The starting design is a nanobody modelled against Darcynin, a protein from Pseudomonadota, where it sits across a helix and a neighbouring strand.

Target sequence: MTTSVKPIQIELTIFMLVKTMPEWLSFPIDERFRLLREYLEPILKKHAEHVSLRFYDIEFYSARVTDLWMWEASSHHAYELLVEDLRETPFWDRYFAIVEILPGVENAYAKNYDRVALQAS

Starting binder: EVQLLESGGGEVQPGGSLRLSCAASGFTLSEYTMSWYRQAPGKQREWVSHITPSGKADYAESVKGRFTISRDNAKNTLYLQMSSLRAEDTAVYYCARSFWEYGRFRLVWGQGTLVTVKP

Residues are numbered sequentially along each chain, without an antibody scheme. The binder's CDR1 and CDR2 loops meet the target helix from Arg37 to Lys45. CDR3 lies against that helix and pairs with the backbone of target Leu53 and Phe55, while framework residues reach target Thr3, Lys45, Lys46 and Glu49.

All structures and binding effects here come from a prediction model, with none measured in a laboratory. Each step swaps binder residues in the parent sequence, meaning the best design so far.

## Step 1: Tyr102 to Asp

Tyr102 in CDR3 only grazes target Arg54. What does an acidic side chain do here?

Prediction: The variant ranks lower, and the model cannot place it reliably. Asp might have complemented the arginine, so the contacts do not explain this result.

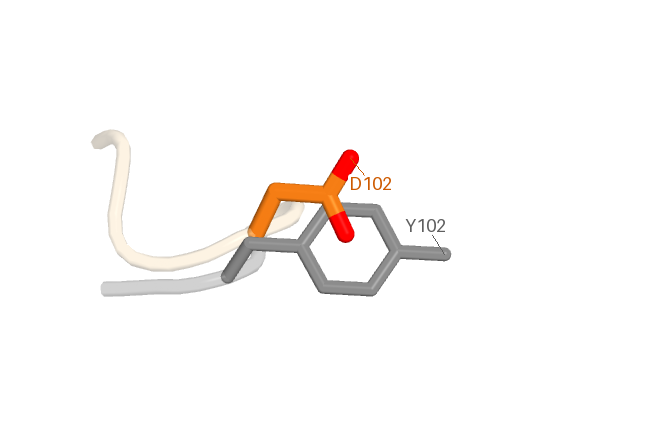
Tyr102 to Asp, with the old side chain gray and the new one orange; target residues, blue in other close-ups, are too distant to appear. Each close-up shows one of several predicted models, with close polar atoms joined by dashes; a bond that most other predictions lack is treated as absent in the text.

## Step 2: Thr33 to Phe, Ala96 to Tyr

Thr33 in CDR1 hydrogen-bonds to the backbone of target Arg37 and rests against Pro42 and Lys45. Its backbone bonds to target Lys45, as does that of Ala96 in CDR3. How do aromatic rings fare at both positions?

Prediction: The pair is expected to hurt, and no dependable pose emerges. The rings may crowd the helix, though neither swap can be singled out.

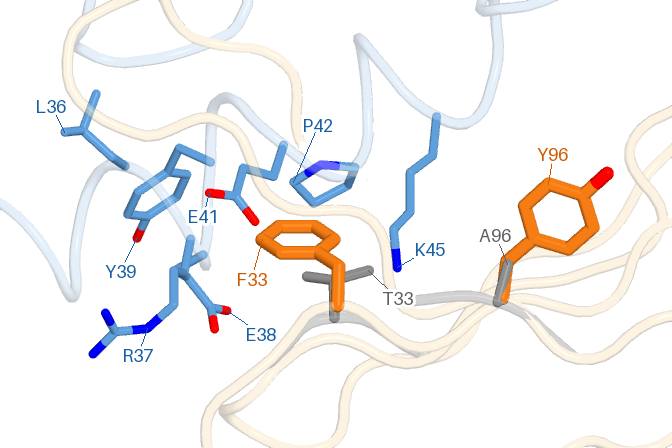
Thr33 to Phe and Ala96 to Tyr, overlaid on the parent pose near target Arg37, Pro42 and Lys45.

## Step 3: Phe105 to Pro

Phe105 in CDR3 lies against target Glu41, Leu44 and Lys45 and pairs backbone to backbone with Leu53. What follows from proline?

Prediction: Affinity is expected to fall, and the binder's placement is uncertain. Proline lacks both the aromatic surface and a backbone NH, so packing and strand pairing may both suffer.

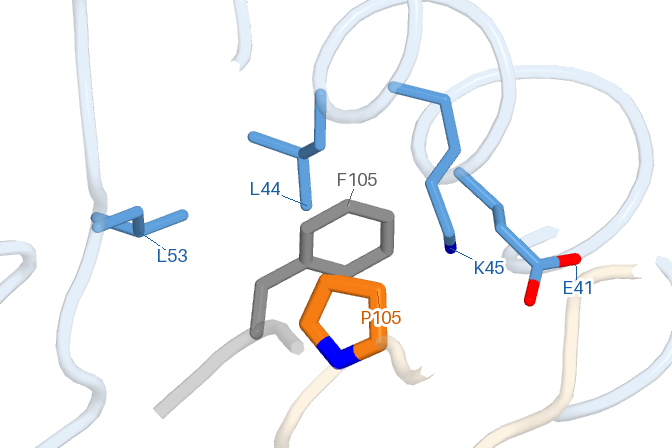
Phe105 to Pro beside target Glu41, Leu44, Lys45 and Leu53.

## Step 4: Gly103 to Val, Arg104 to Tyr

In CDR3, Gly103 pairs with the backbone of target Phe55. Arg104 leans on the like-charged target Arg54 and forms a salt bridge with Glu72. What if both change?

Prediction: This design ranks lower, with no trustworthy pose. Branched valine may restrict the loop, and tyrosine cannot form a salt bridge, but their effects are not separated here.

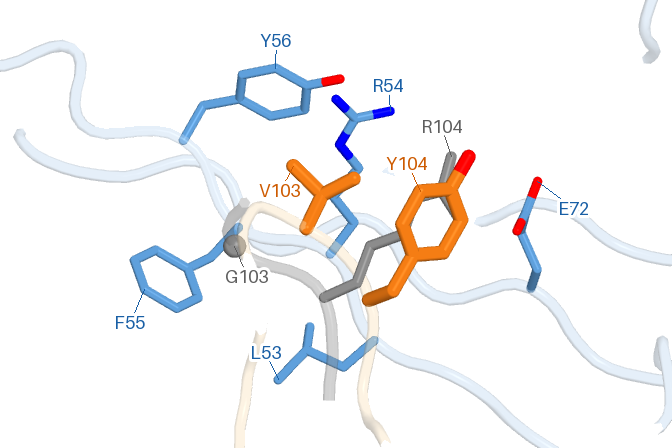
Gly103 to Val and Arg104 to Tyr, overlaid on the parent pose near target Arg54, Phe55 and Glu72.

## Step 5: Arg104 to Gly, Val108 to Glu

Arg104 contacts target Arg54 and Glu72, while Val108, also in CDR3, brushes target Met1. What comes of removing a positive charge and adding a negative one?

Prediction: Together the swaps are expected to reduce affinity. The complex is poorly defined, and either a looser loop or the altered charge could be responsible.

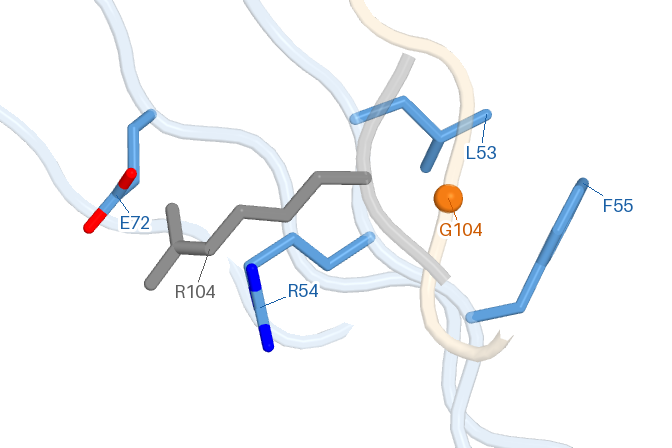
Arg104 to Gly beside target Leu53, Arg54, Phe55 and Glu72.

## Step 6: Phe105 to Lys

The Phe105 ring touches target Glu41, Leu44 and Lys45. How does a flexible, positive side chain compare?

Prediction: Lysine ranks lower and yields no clear pose. Any attraction to target Glu41 probably fails to repay the lost ring packing.

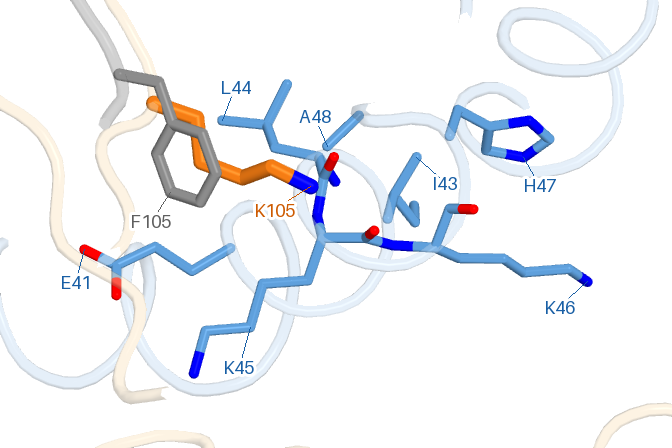
Phe105 to Lys, overlaid on the parent pose near target Glu41, Leu44 and Lys45.

## Step 7: Phe105 to Trp

Phe105 sits between the target helix and Leu53. What about a larger aromatic?

Prediction: Tryptophan is expected to hurt. Its contacts cannot be assigned with confidence, but the result suggests that size and shape matter as well as aromatic character.

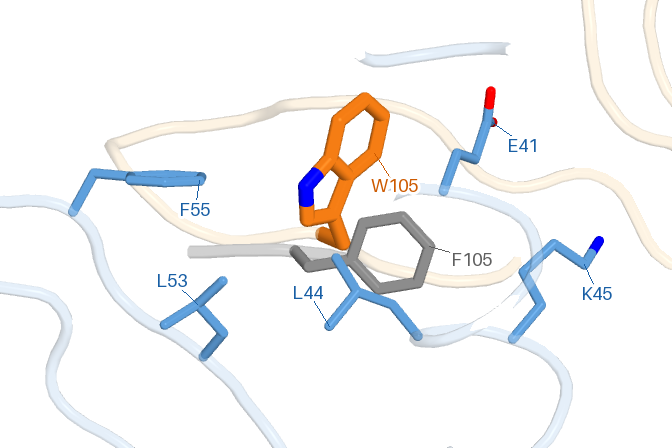
Phe105 to Trp among target Glu41, Leu44, Lys45, Leu53 and Phe55.

## Step 8: Phe105 to Asp

Phe105 touches both acidic Glu41 and basic Lys45 on the target. How does a short acid do?

Prediction: It ranks below the parent sequence, without a settled pose. Asp probably covers target Leu44 poorly and may repel Glu41.

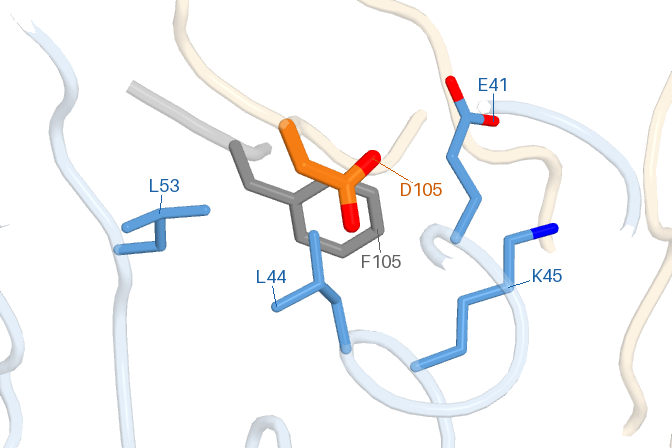
Phe105 to Asp, overlaid on the parent pose near target Glu41, Leu44, Lys45 and Leu53.

## Step 9: Thr33 to Tyr

Thr33 bonds to the backbone of target Arg37 and nestles against Pro42 and Lys45. What if its hydroxyl moves onto a ring?

Prediction: The swap is expected to reduce affinity, and placement is unreliable. A ring probably cannot reproduce threonine's close fit. The starting design remains the parent sequence.

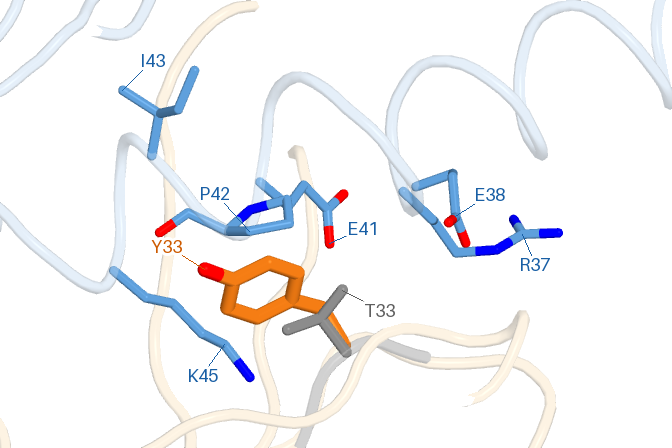
Thr33 to Tyr, overlaid on the parent pose near target Arg37, Pro42 and Lys45.

## Step 10: Gly103 to Val

Gly103 meets target Phe55 through its backbone. What does valine do on its own?

Prediction: The design ranks lower, again lacking a reliable pose. This swap may thus account for step 4, perhaps because the loop needs backbone angles that glycine adopts most easily.

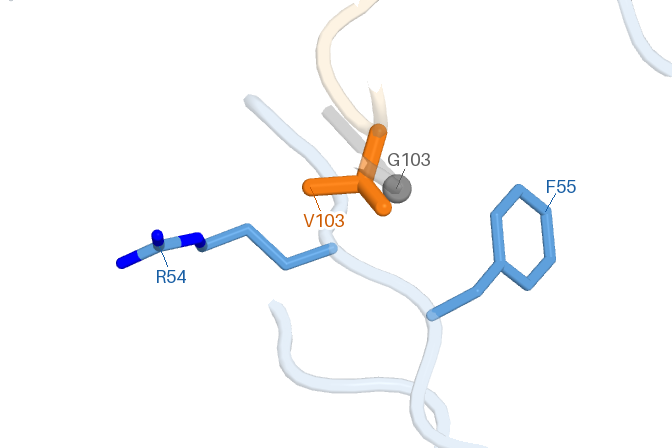
Gly103 to Val beside target Arg54 and Phe55.

## Step 11: His50 to Tyr

His50 in CDR2 rests on target Pro42. How does a different ring fare?

Prediction: Tyrosine ranks far higher and enters the parent sequence. It still contacts target Pro42, while binder Arg104 loses its salt bridge to target Glu72. Aromatic rings stack well on proline, so tyrosine's broader face probably fits better.

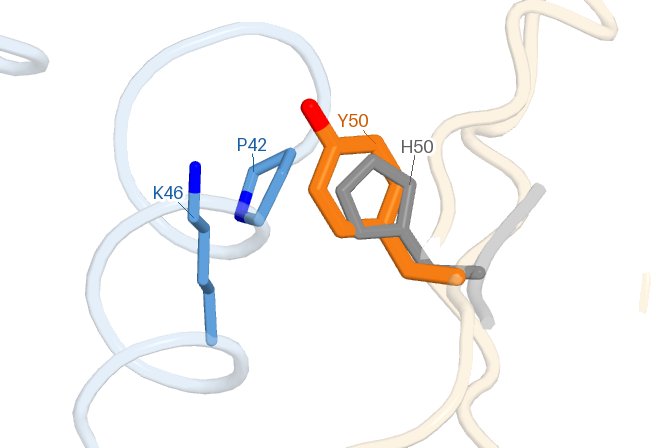
His50 to Tyr beside target Pro42 and Lys46.

## Step 12: Ser98 to Gly, Arg104 to Leu

In CDR3, Ser98 hydrogen-bonds to target Glu41, and Arg104 lies against target Arg54. What happens without the hydroxyl and the charge?

Prediction: The pair is expected to enhance affinity, and both swaps are carried forward. Gly98 only skims target Glu41 and Lys45, while Leu104 keeps the contact with target Arg54. Relief of charge repulsion is plausible, though neither swap is tested alone.

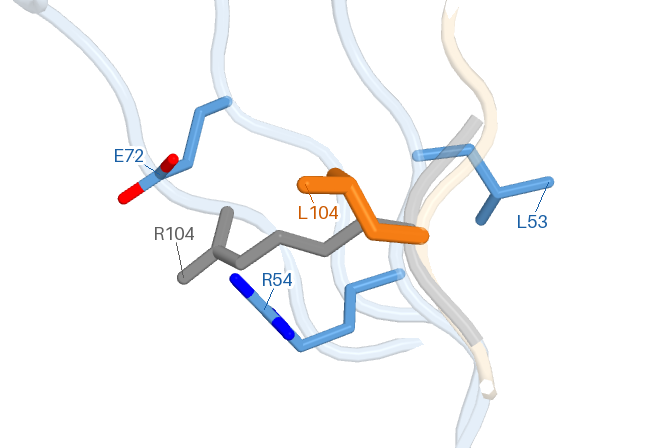
Arg104 to Leu beside target Leu53, Arg54 and Glu72.

## Step 13: Lys56 to Tyr

Lys56 in CDR2 makes marginal contact with target Glu38. What does tyrosine change?

Prediction: The ranking is about the same, and the swap is not kept. Tyr56 finds no consistent partner, and binder Thr52 stops packing against target Glu38. Position 56 seems peripheral.

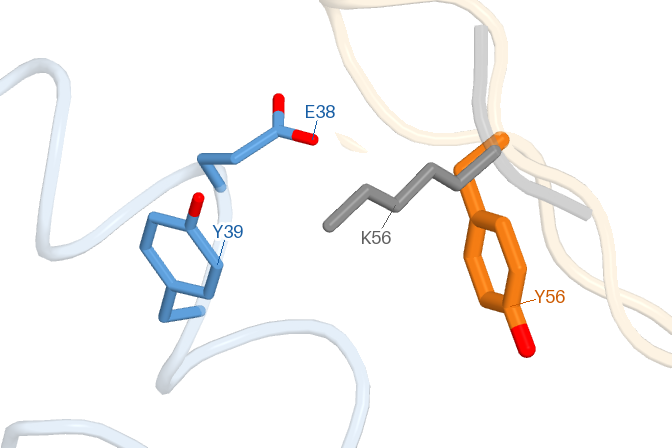
Lys56 to Tyr near target Glu38 and Tyr39.

## Step 14: Tyr32 to Trp

Tyr32 in CDR1 lies along target Arg37. What is the effect of enlarging the ring?

Prediction: Expected affinity is essentially unchanged, so the parent sequence stands. Trp32 touches the same arginine, suggesting that either ring supplies enough surface.

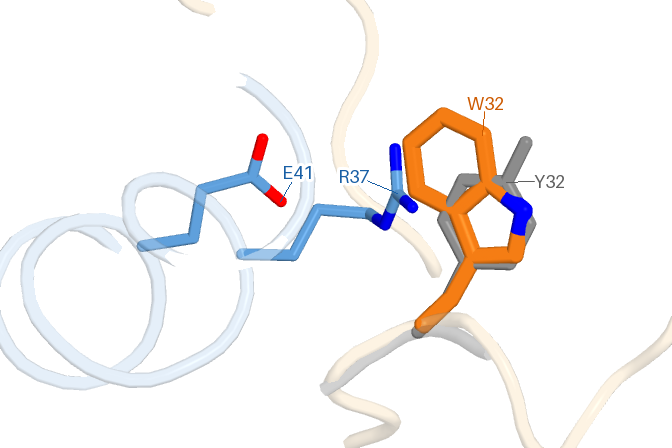
Tyr32 to Trp beside target Arg37 and Glu41.

## Step 15: Gly103 to Asp

Gly103 bonds to the backbone of target Phe55, next to Arg54. How does a negative charge do here?

Prediction: It is expected to hurt greatly, and no convincing pose is found. As with valine, losing glycine's conformational freedom is a likely cost.

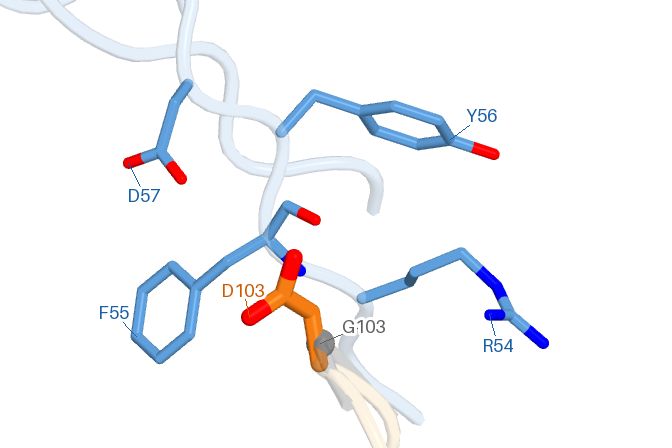
Gly103 to Asp near target Arg54, Phe55, Tyr56 and Asp57.

## Step 16: Tyr102 to Arg

In the current parent sequence, Tyr102 has no lasting contact with the target. What does arginine do?

Prediction: The variant ranks higher and becomes the parent sequence. The backbone of Arg102 hydrogen-bonds to target Arg54, and binder Val108 settles against target Met1. Neither contact uses the new side chain, so the benefit may come from a shift in the loop.

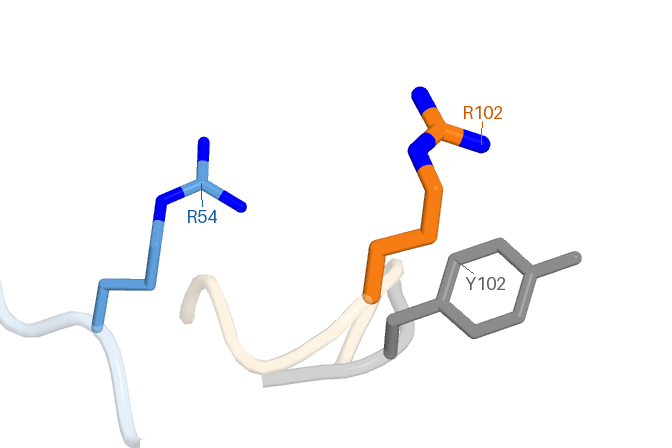
Tyr102 to Arg beside target Arg54.

## Step 17: Gly103 to Asn

Gly103 still pairs with target Phe55. How does a neutral, polar side chain compare?

Prediction: Asparagine ranks far lower. It keeps the pairing, touches target Arg54 and Phe55 and adds hydrogen bonds to both, but binder Arg102 loses its bond to target Arg54. Strain in the loop may outweigh the added contacts.

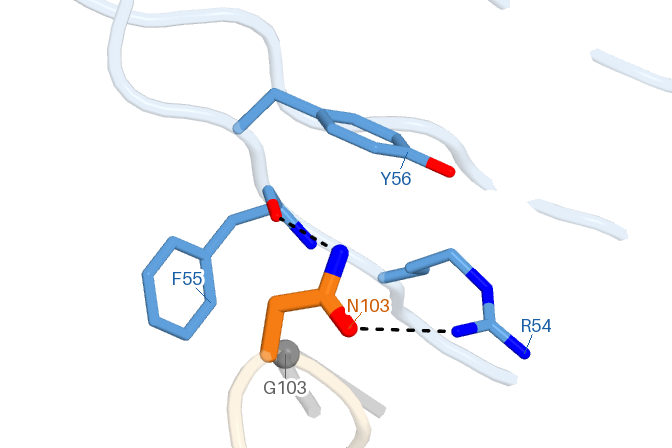
Gly103 to Asn beside target Arg54, Phe55 and Tyr56.

## Step 18: Arg97 to Thr

Arg97 in CDR3 scarcely reaches target Lys45. What follows from a short hydroxyl side chain?

Prediction: The swap is expected to reduce affinity. Thr97 hydrogen-bonds to target Lys45, and binder Leu107 gains contact with target Ala48. However, binder Ser35 and Ala96 lose their bonds to that lysine, and binder Gln44 loses its bond to the backbone of target Glu49. The new bond seems to displace a better network.

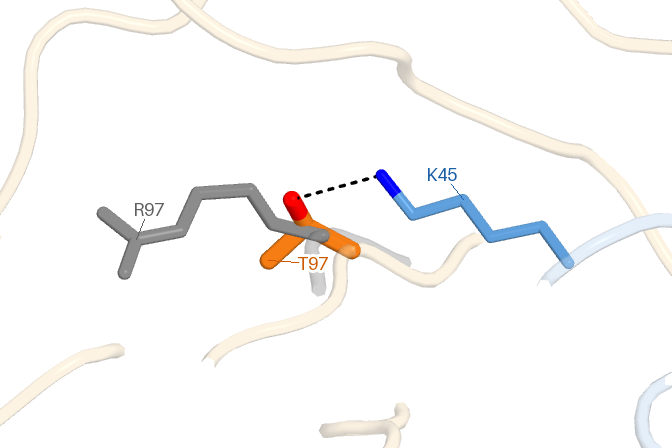
Arg97 to Thr beside target Lys45.

## Step 19: Thr52 to Asn

Thr52 in CDR2 hydrogen-bonds to target Glu38 and sits against both it and Pro42. What happens with an amide?

Prediction: The design ranks far below the parent sequence. Asn52 keeps the packing but bonds to the backbone of target Glu38 instead, while binder Ser35 and Gln44 lose their bonds to target Lys45 and Glu49, respectively. Threonine probably helps align the wider interface.

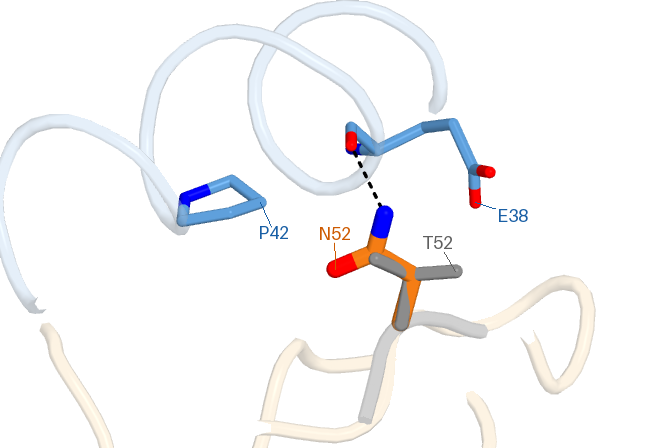
Thr52 to Asn beside target Glu38 and Pro42.

## The resulting design

The best design overall is: EVQLLESGGGEVQPGGSLRLSCAASGFTLSEYTMSWYRQAPGKQREWVSYITPSGKADYAESVKGRFTISRDNAKNTLYLQMSSLRAEDTAVYYCARGFWERGLFRLVWGQGTLVTVKP

It carries His50 to Tyr, Ser98 to Gly, Tyr102 to Arg and Arg104 to Leu. It ranks far higher than the start, and its interface is predicted with confidence.

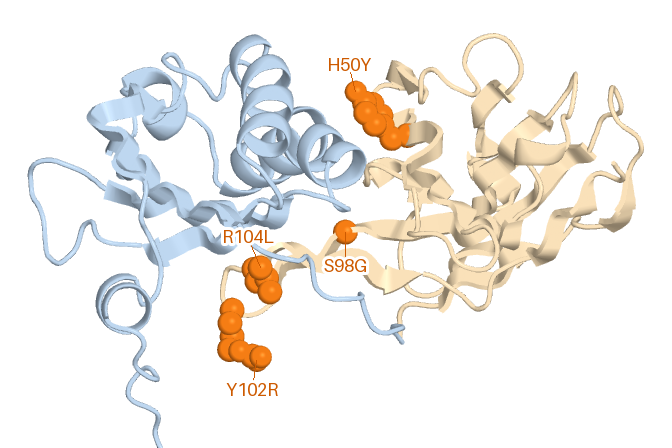
The final complex, with the target pale blue, the binder pale orange and side chains that differ from the start as orange spheres.

## What this target wants

Along the target helix, the predictions favor binder Tyr50 against target Pro42, small hydroxyl-bearing Thr33 and Thr52 near target Arg37 and Glu38, and either Tyr or Trp at binder position 32. They also favor keeping binder Arg97, along with the hydrogen bonds around target Lys45.

Toward the strand, they favor Gly103 and Phe105 in the binder, both pairing with the target backbone. Binder Trp100 also spans helix and strand, though it is never varied. Arg is preferred at binder position 102, as is Leu104 together with Gly98.

The predictions argue against a bulky ring at binder position 33, Asn at 52, Asp at 102, and every replacement tried for Gly103 or Phe105. They also disfavor swaps that gain a local hydrogen bond at the expense of the surrounding network.